# Fitting a nanobody to Cmr5

A surface that mixes oily patches, charged side chains and exposed backbone poses a chemical problem: a binder must cover the oily parts without stranding the polar ones. Here that surface spans helices and loops of Cmr5, a CRISPR type III-B/RAMP module-associated protein from Thermocrinis. All structures and effects come from comparing computed models, and none is measured.

Target: MRSKVQKLAQLAYECVKEVKGKEFASKYLAYARKLPSMITYNGLLTTVAFAKTKAKKEDAWRKLLEHLEKFLRKEGIKQDNKDLIEFLSEREVQEYRFITKRVLDFSQWLKRVAEGEIEDEGKAD

Starting nanobody: QVQLQESGGGLVQPGGSLRLSCAASGTFVSSLLSGWYRQAPGKERELVASIFASGFTNYAESVEGRFTISRDNVKNTLYLQMNSLKPEDTAMYYCRDFTDGSWGQGTQVTVSS

A model of the two together, with the target as the first chain:
Amino acid sequence: MRSKVQKLAQLAYECVKEVKGKEFASKYLAYARKLPSMITYNGLLTTVAFAKTKAKKEDAWRKLLEHLEKFLRKEGIKQDNKDLIEFLSEREVQEYRFITKRVLDFSQWLKRVAEGEIEDEGKAD
Amino acid sequence: QVQLQESGGGLVQPGGSLRLSCAASGTFVSSLLSGWYRQAPGKERELVASIFASGFTNYAESVEGRFTISRDNVKNTLYLQMNSLKPEDTAMYYCRDFTDGSWGQGTQVTVSS
């Protein structure tokens, strides 16, 4: 039996392991660092819509979205293949807020784990 | 804190049906998401089904079409209707309130081959 914190950390670690060593890993790290603030200031639906647009051209954003979907499946929030924007837009207000808080908590762990596991090659000027 | 109590498990033949119930000693009315997990011997607990307070449902691929989750807000009870049971469904079944993370004690479902 694992605590809520332990489950979040474990999943974040699994997600980051899939990215570690890939060509897009440093961009994934950069975006994972931004993700909590994007959700906090712009909201979950806006953040997902932005990420989905970027995912058309960037593997790092595509992978981040895949990891958010994986989290939602693990949490029992979304099991189907319905579009994530469509799914979120159809939630009742309290459900949307619940989901947003859960995704925000996961994104904080994703940031922490990515910072610990992925070398920051883009930090230099 | 919500205290959860499962019932309705038992021994059933392949192809049979069971209905699991989960009664809350607090109130499910404040719970935004609740559901059922199962754990077979030597395996980790896995999600079976979940339901939002609004009635939106989720199912694991392995049970979709055979199991139906439902919630009775008047009785403050969560249900899992299990049809077309298979030996692979043999497990301890747990209900859970995802809002506070509470678990029930579990009810055993055994499908004899």

Numbering is sequential along each chain rather than by an antibody scheme. Each variant is compared with the parent sequence, the best design so far. Changes are always in the binder, and both chains happen to have a Phe98.

## 1. Ser50Pro and Phe98Ser

Problem: Do Ser50Pro and Phe98Ser help or hurt predicted binding?

Solution: They hurt greatly, and the parent stays. Binder Ser50 (CDR2) hydrogen-bonds to the backbone of target Gly76, while binder Phe98 (CDR3) rests against target Glu75. Removing both hydroxyl and ring leaves no reliable pose, and either loss could matter.

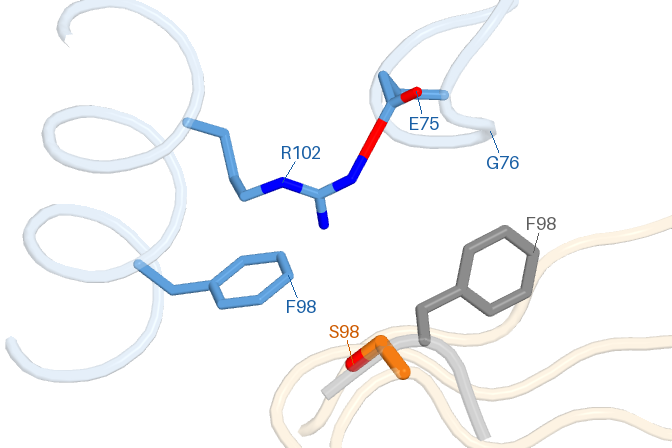
Phe98Ser overlaid on the parent pose near target Glu75, Gly76 and Arg102, with the old side chain gray, the new orange and the target blue. Dashes in these pictures mark polar contacts in a single prediction; the text counts only contacts that most of the models share.

## 2. Phe52Gln and Phe98Ile

Problem: What do Phe52Gln and Phe98Ile do to predicted affinity?

Solution: They lower it sharply, so neither is kept. Binder Phe52 (CDR2) lies against target Ile77, Glu95 and Ile99, a partly oily patch that probably suits glutamine poorly. With the ring at binder position 98 also gone, the placement is uncertain.

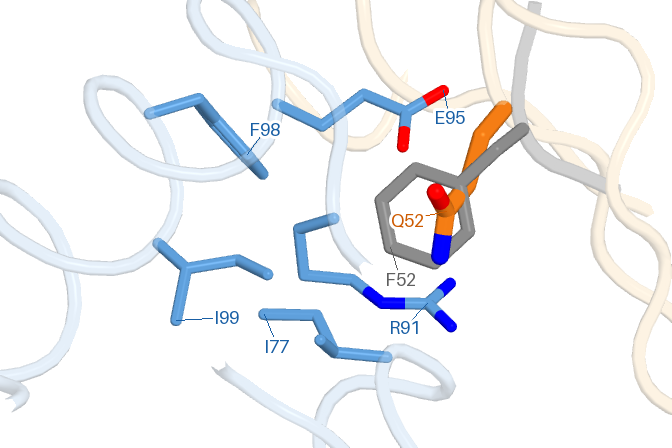
Phe52Gln near target Ile77, Glu95 and Ile99.

## 3. Arg96Lys and Thr99Val

Problem: Would Arg96Lys and Thr99Val make modelled binding worse or better?

Solution: Better, and both carry forward. In CDR3, binder Arg96 sits near the like-charged target Lys7, whereas lysine makes no steady contact. Binder Thr99 only grazes target Phe98, but nonpolar valine settles against it. Less repulsion or better packing could explain the gain.

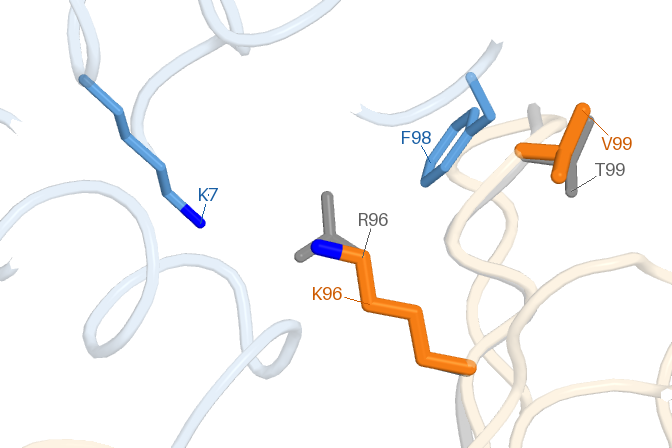
Thr99Val and Arg96Lys with target Lys7 and Phe98.

## 4. Ser54Asn and Phe56Gln

Problem: Do Ser54Asn and Phe56Gln impair predicted binding?

Solution: Yes, severely, and the parent stands. In CDR2, binder Ser54 touches target Glu92 and hydrogen-bonds to Glu95, while binder Phe56 covers target Phe87 and Arg91. No dependable pose remains, perhaps because asparagine crowds the serine's site or glutamine cannot replace a ring.

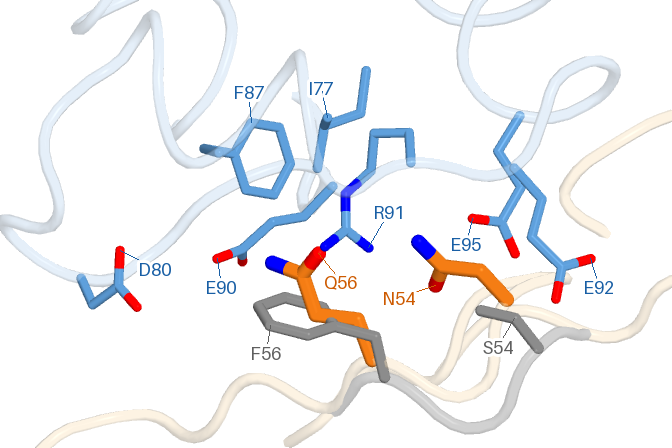
Phe56Gln and Ser54Asn overlaid on the parent pose near target Phe87, Arg91, Glu92 and Glu95.

## 5. Gly101Asp

Problem: True or false: the Gly101Asp variant is predicted to bind less tightly than its parent.

Solution: False; it is modelled as binding more tightly and becomes the parent. Binder Gly101 (CDR3) has no consistent partner, whereas aspartate reaches target Lys4. Attraction between opposite charges is the likely benefit.

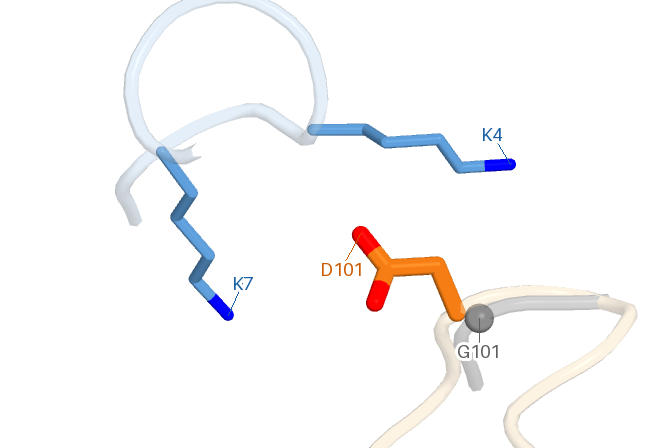
Gly101Asp with target Lys4 and Lys7.

## 6. Ser50Ala and Phe98Leu

Problem: With Ser50Ala and Phe98Leu, is the modelled complex more or less stable?

Solution: Less stable, so both are dropped. Alanine cannot make the serine's hydrogen bond to target Gly76. Binder Phe98 packs against target Glu75 and bonds through its backbone to Arg102, but leucine only brushes them. Binder Phe52 also leaves target Ile99, suggesting wider loosening.

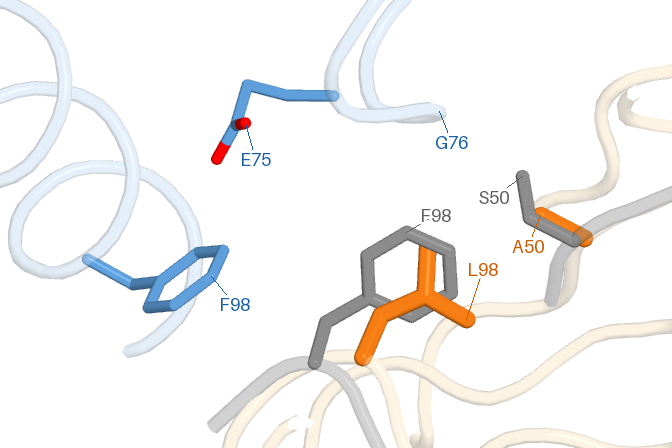
Phe98Leu and Ser50Ala near target Glu75 and Gly76.

## 7. Asn58Leu and Tyr59Leu

Problem: Are Asn58Leu and Tyr59Leu predicted to help, hurt or be neutral?

Solution: They hurt badly and are discarded. Binder Asn58 (CDR2) hydrogen-bonds to the target backbone at Gly76, Ile77 and Gln79, which a leucine side chain cannot do. That plausibly explains the lack of a credible pose, since binder Tyr59 scarcely meets target Gln79.

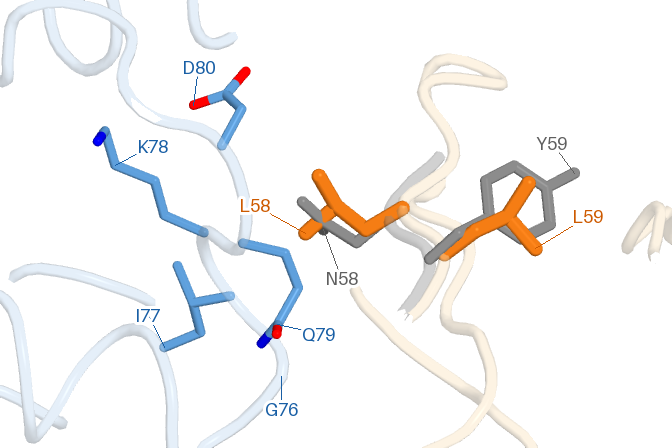
Asn58Leu and Tyr59Leu overlaid on the parent pose beside target Gly76 through Asp80.

## 8. Phe52Leu and Tyr59Val

Problem: How does predicted affinity respond to Phe52Leu and Tyr59Val?

Solution: It falls steeply, and the parent stays. The variant has no convincing pose. Leucine may cover target Ile77, Glu95 and Ile99 less well than a ring, though valine at the marginal position 59 could also disturb the binder itself.

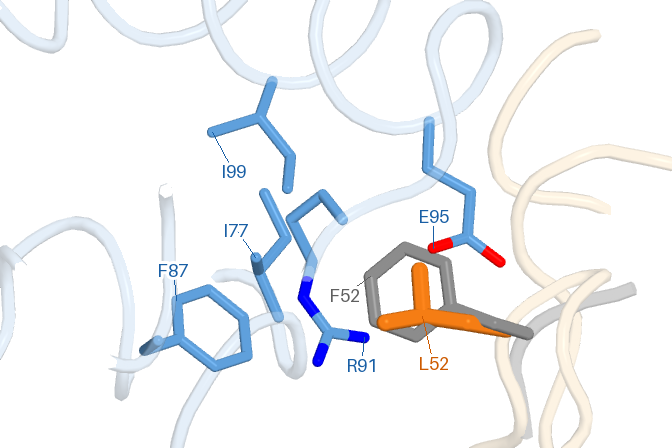
Phe52Leu near target Ile77, Glu95 and Ile99.

## 9. Leu33Val and Phe52Met

Problem: Would Leu33Val and Phe52Met make predicted binding worse or better?

Solution: Much worse, so neither is kept. Binder Leu33 (CDR1) contacts target Ile77 and Phe98, and binder Phe52 shares the Ile77 contact. Both replacements are hydrophobic, yet the pose is unresolved, suggesting that reach and shape matter too.

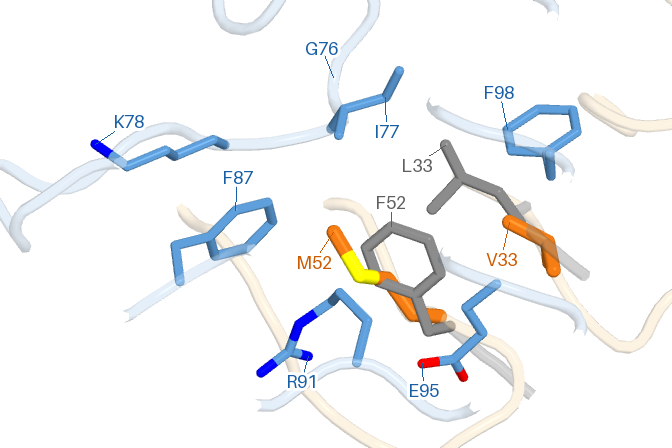
Phe52Met and Leu33Val overlaid on the parent pose near target Ile77, Glu95 and Phe98.

## 10. Leu32Ile and Ala53Arg

Problem: Do Leu32Ile and Ala53Arg impair modelled binding?

Solution: No, they improve it and join the parent. At binder position 32 (CDR1), isoleucine keeps leucine's contacts with target Gln94 and Phe98 and adds Glu95. Alanine at 53 (CDR2) hardly reaches that glutamate, whereas arginine makes a backbone hydrogen bond to it and brings a complementary charge. Binder Phe52 gains target Phe87, while binder Phe98 leaves target Glu75. Either change may deserve the credit.

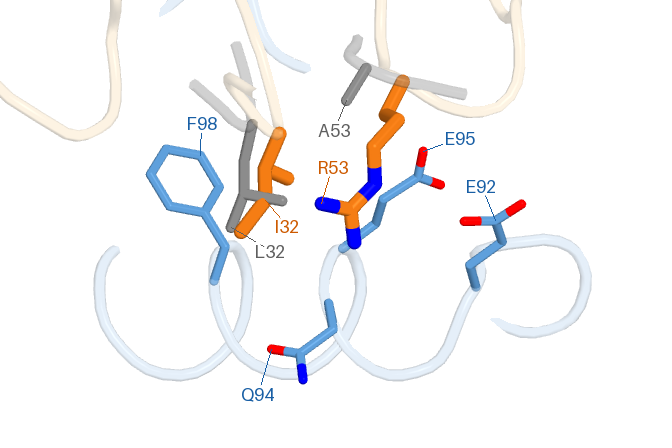
Leu32Ile and Ala53Arg with target Gln94, Glu95 and Phe98.

## 11. Ile32Pro and Arg53Asn

Problem: True or false: Ile32Pro with Arg53Asn is predicted to bind less tightly than the parent.

Solution: True, and both are set aside. Proline keeps target Glu95 and Phe98 but loses Gln94, while asparagine gives up the backbone bond to Glu95. Thinner coverage of this target helix probably explains the decline.

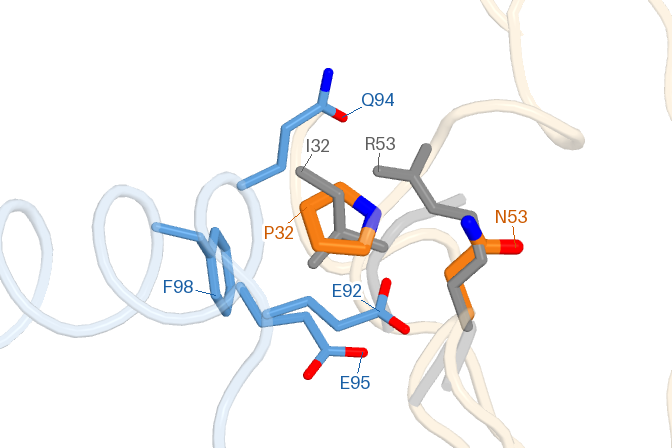
Ile32Pro and Arg53Asn with target Gln94, Glu95 and Phe98.

## 12. Ser50Asp and Phe56Met

Problem: Would Ser50Asp and Phe56Met make the modelled complex more or less stable?

Solution: Far less stable, and the parent stands. No trustworthy pose emerges. Aspartate may sit badly beside the backbone of target Gly76, where serine bonds, and methionine lacks the flat ring that covers target Phe87 and Arg91.

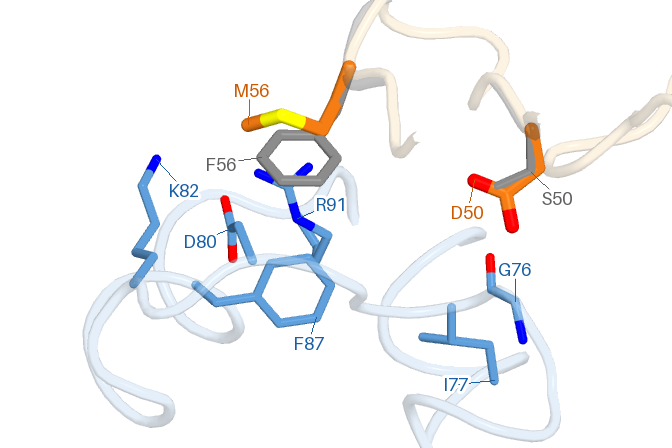
Phe56Met and Ser50Asp overlaid on the parent pose near target Gly76, Phe87 and Arg91.

## 13. Phe52His and Arg53Asn

Problem: Do Phe52His and Arg53Asn help or hurt predicted binding?

Solution: They hurt greatly and are dropped. The parent's packing on target Ile77, Phe87, Glu95 and Ile99 and its backbone bond to Glu95 give way to an uncertain placement. Variant 11 holds a pose with Arg53Asn, so suspicion falls on the more polar histidine ring.

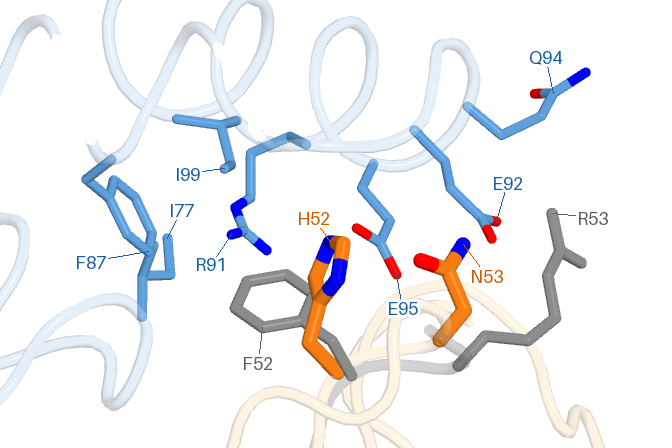
Phe52His and Arg53Asn overlaid on the parent pose near target Ile77, Phe87, Glu95 and Ile99.

## 14. Asn58Asp

Problem: What does Asn58Asp do to predicted affinity?

Solution: It lowers it sharply, so asparagine stays. Aspartate keeps the bond to the backbone of target Gln79 but loses those to Gly76 and Ile77, and it sits near the negative target Asp80. Repulsion and the loss of the amide's hydrogen-bond donor are likely causes.

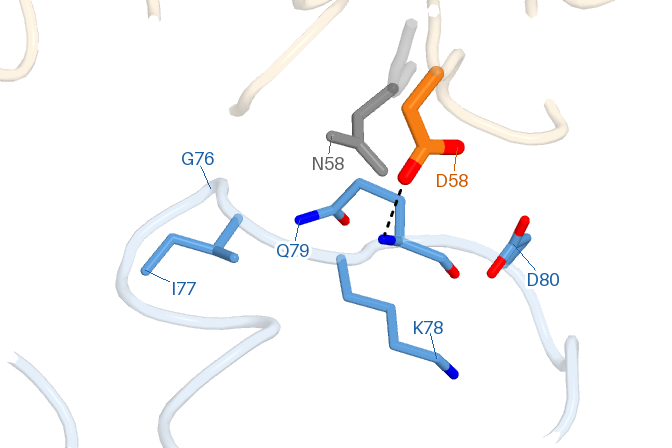
Asn58Asp beside target Gly76 through Asp80.

## 15. Phe98Tyr

Problem: Would Phe98Tyr make modelled binding worse or better?

Solution: Worse, and phenylalanine stays. Tyrosine retains the backbone bond to target Arg102 and adds packing and a hydrogen bond at Glu75. However, binder Ile32, Phe52 and Arg53 lose contacts with target Gln94, Phe87 and Glu95, respectively. The local gain seems to cost fit elsewhere.

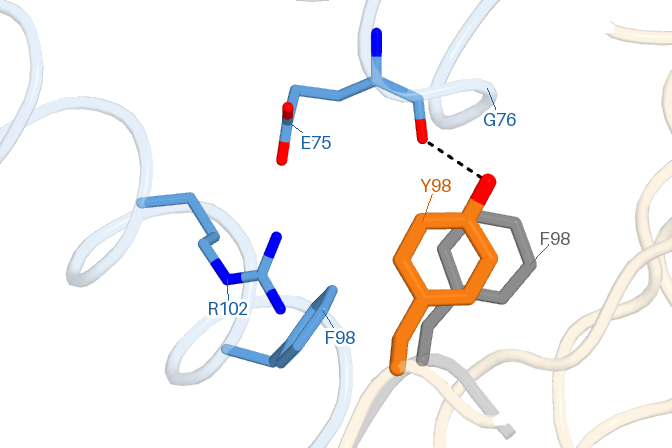
Phe98Tyr with target Glu75, Gly76 and Arg102.

## 16. Phe52Leu and Tyr59Phe

Problem: Do Phe52Leu and Tyr59Phe impair predicted binding?

Solution: Yes, and neither is kept. Leucine holds target Phe87 and Glu95 but loses Ile77 and Ile99, while binder position 59 still only skims target Gln79. Reduced packing is the probable cost. Unlike variant 8, this one has a pose, but both the parent and residue 59 differ.

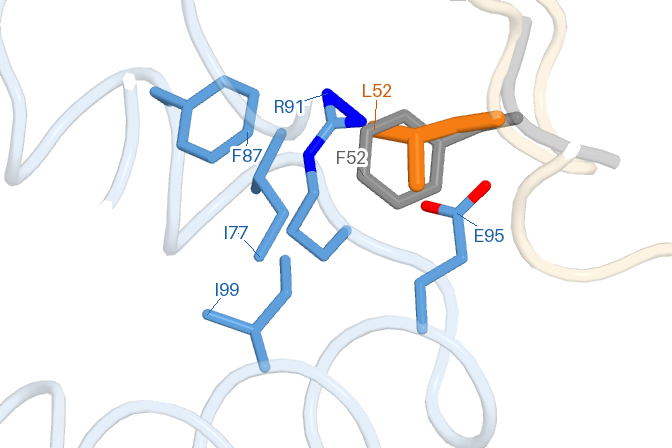
Phe52Leu with target Ile77, Phe87, Glu95 and Ile99.

## 17. Phe56Tyr and Asn58Gln

Problem: True or false: Phe56Tyr with Asn58Gln is predicted to bind less tightly than the parent.

Solution: False; predicted binding is tighter, and both are kept. Tyrosine stays on target Arg91, trades Phe87 for Lys82 and hydrogen-bonds to Asp80. Glutamine keeps the bonds to the target backbone at Ile77 and Gln79 and exchanges Gly76 for Asp80. Binder Ser50 releases target Gly76, and binder Phe52 moves from target Ile77 to Arg91. Together, the changes appear to suit this polar loop better.

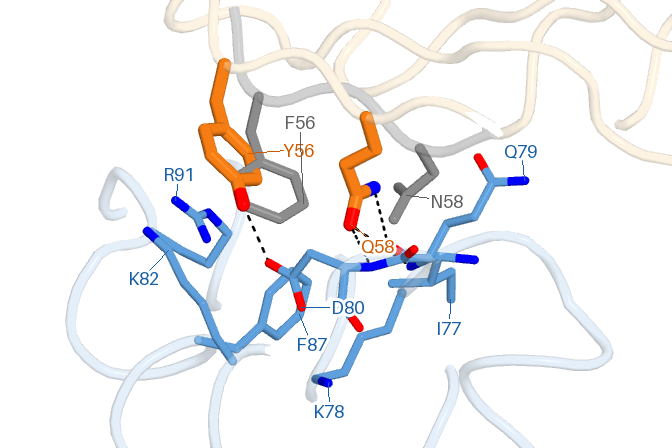
Asn58Gln and Phe56Tyr with target Ile77 through Asp80, Lys82 and Arg91.

## The resulting design

Variant 17 is the best overall, with a confidently modelled interface and far better predicted binding than the start. It carries Leu32Ile, Ala53Arg, Phe56Tyr, Asn58Gln, Arg96Lys, Thr99Val and Gly101Asp.

Final nanobody: QVQLQESGGGLVQPGGSLRLSCAASGTFVSSILSGWYRQAPGKERELVASIFRSGYTQYAESVEGRFTISRDNVKNTLYLQMNSLKPEDTAMYYCKDFVDDSWGQGTQVTVSS

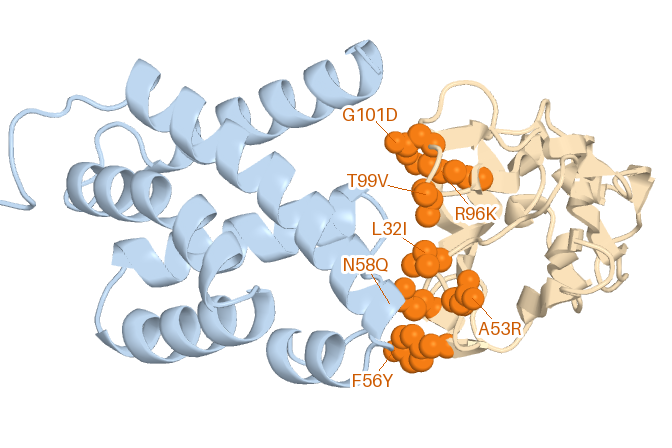
The final complex, with the target pale blue, the binder pale orange and the changed side chains as orange spheres.

## What Cmr5 wants from a binder

The predictions favor hydrophobic side chains at binder positions 32, 33 and 99 around target Phe98, and phenylalanine at 52 against target Phe87, Arg91, Glu95 and Ile99. Near target Gln94 and Glu95, they favor binder Arg53 and Ser54. The target loop from Ile77 to Lys82 suits a tyrosine at binder position 56 and a neutral amide at 58. In CDR3, they favor phenylalanine at 98 and an aspartate at 101, which ends in a salt bridge with target Lys4.

The predictions argue against a negative charge at binder position 58 and a tyrosine at 98. Replacing binder Ser50 or Phe52, or removing the ring at 56, also fares poorly every time, though always alongside another change, so those cautions are less certain.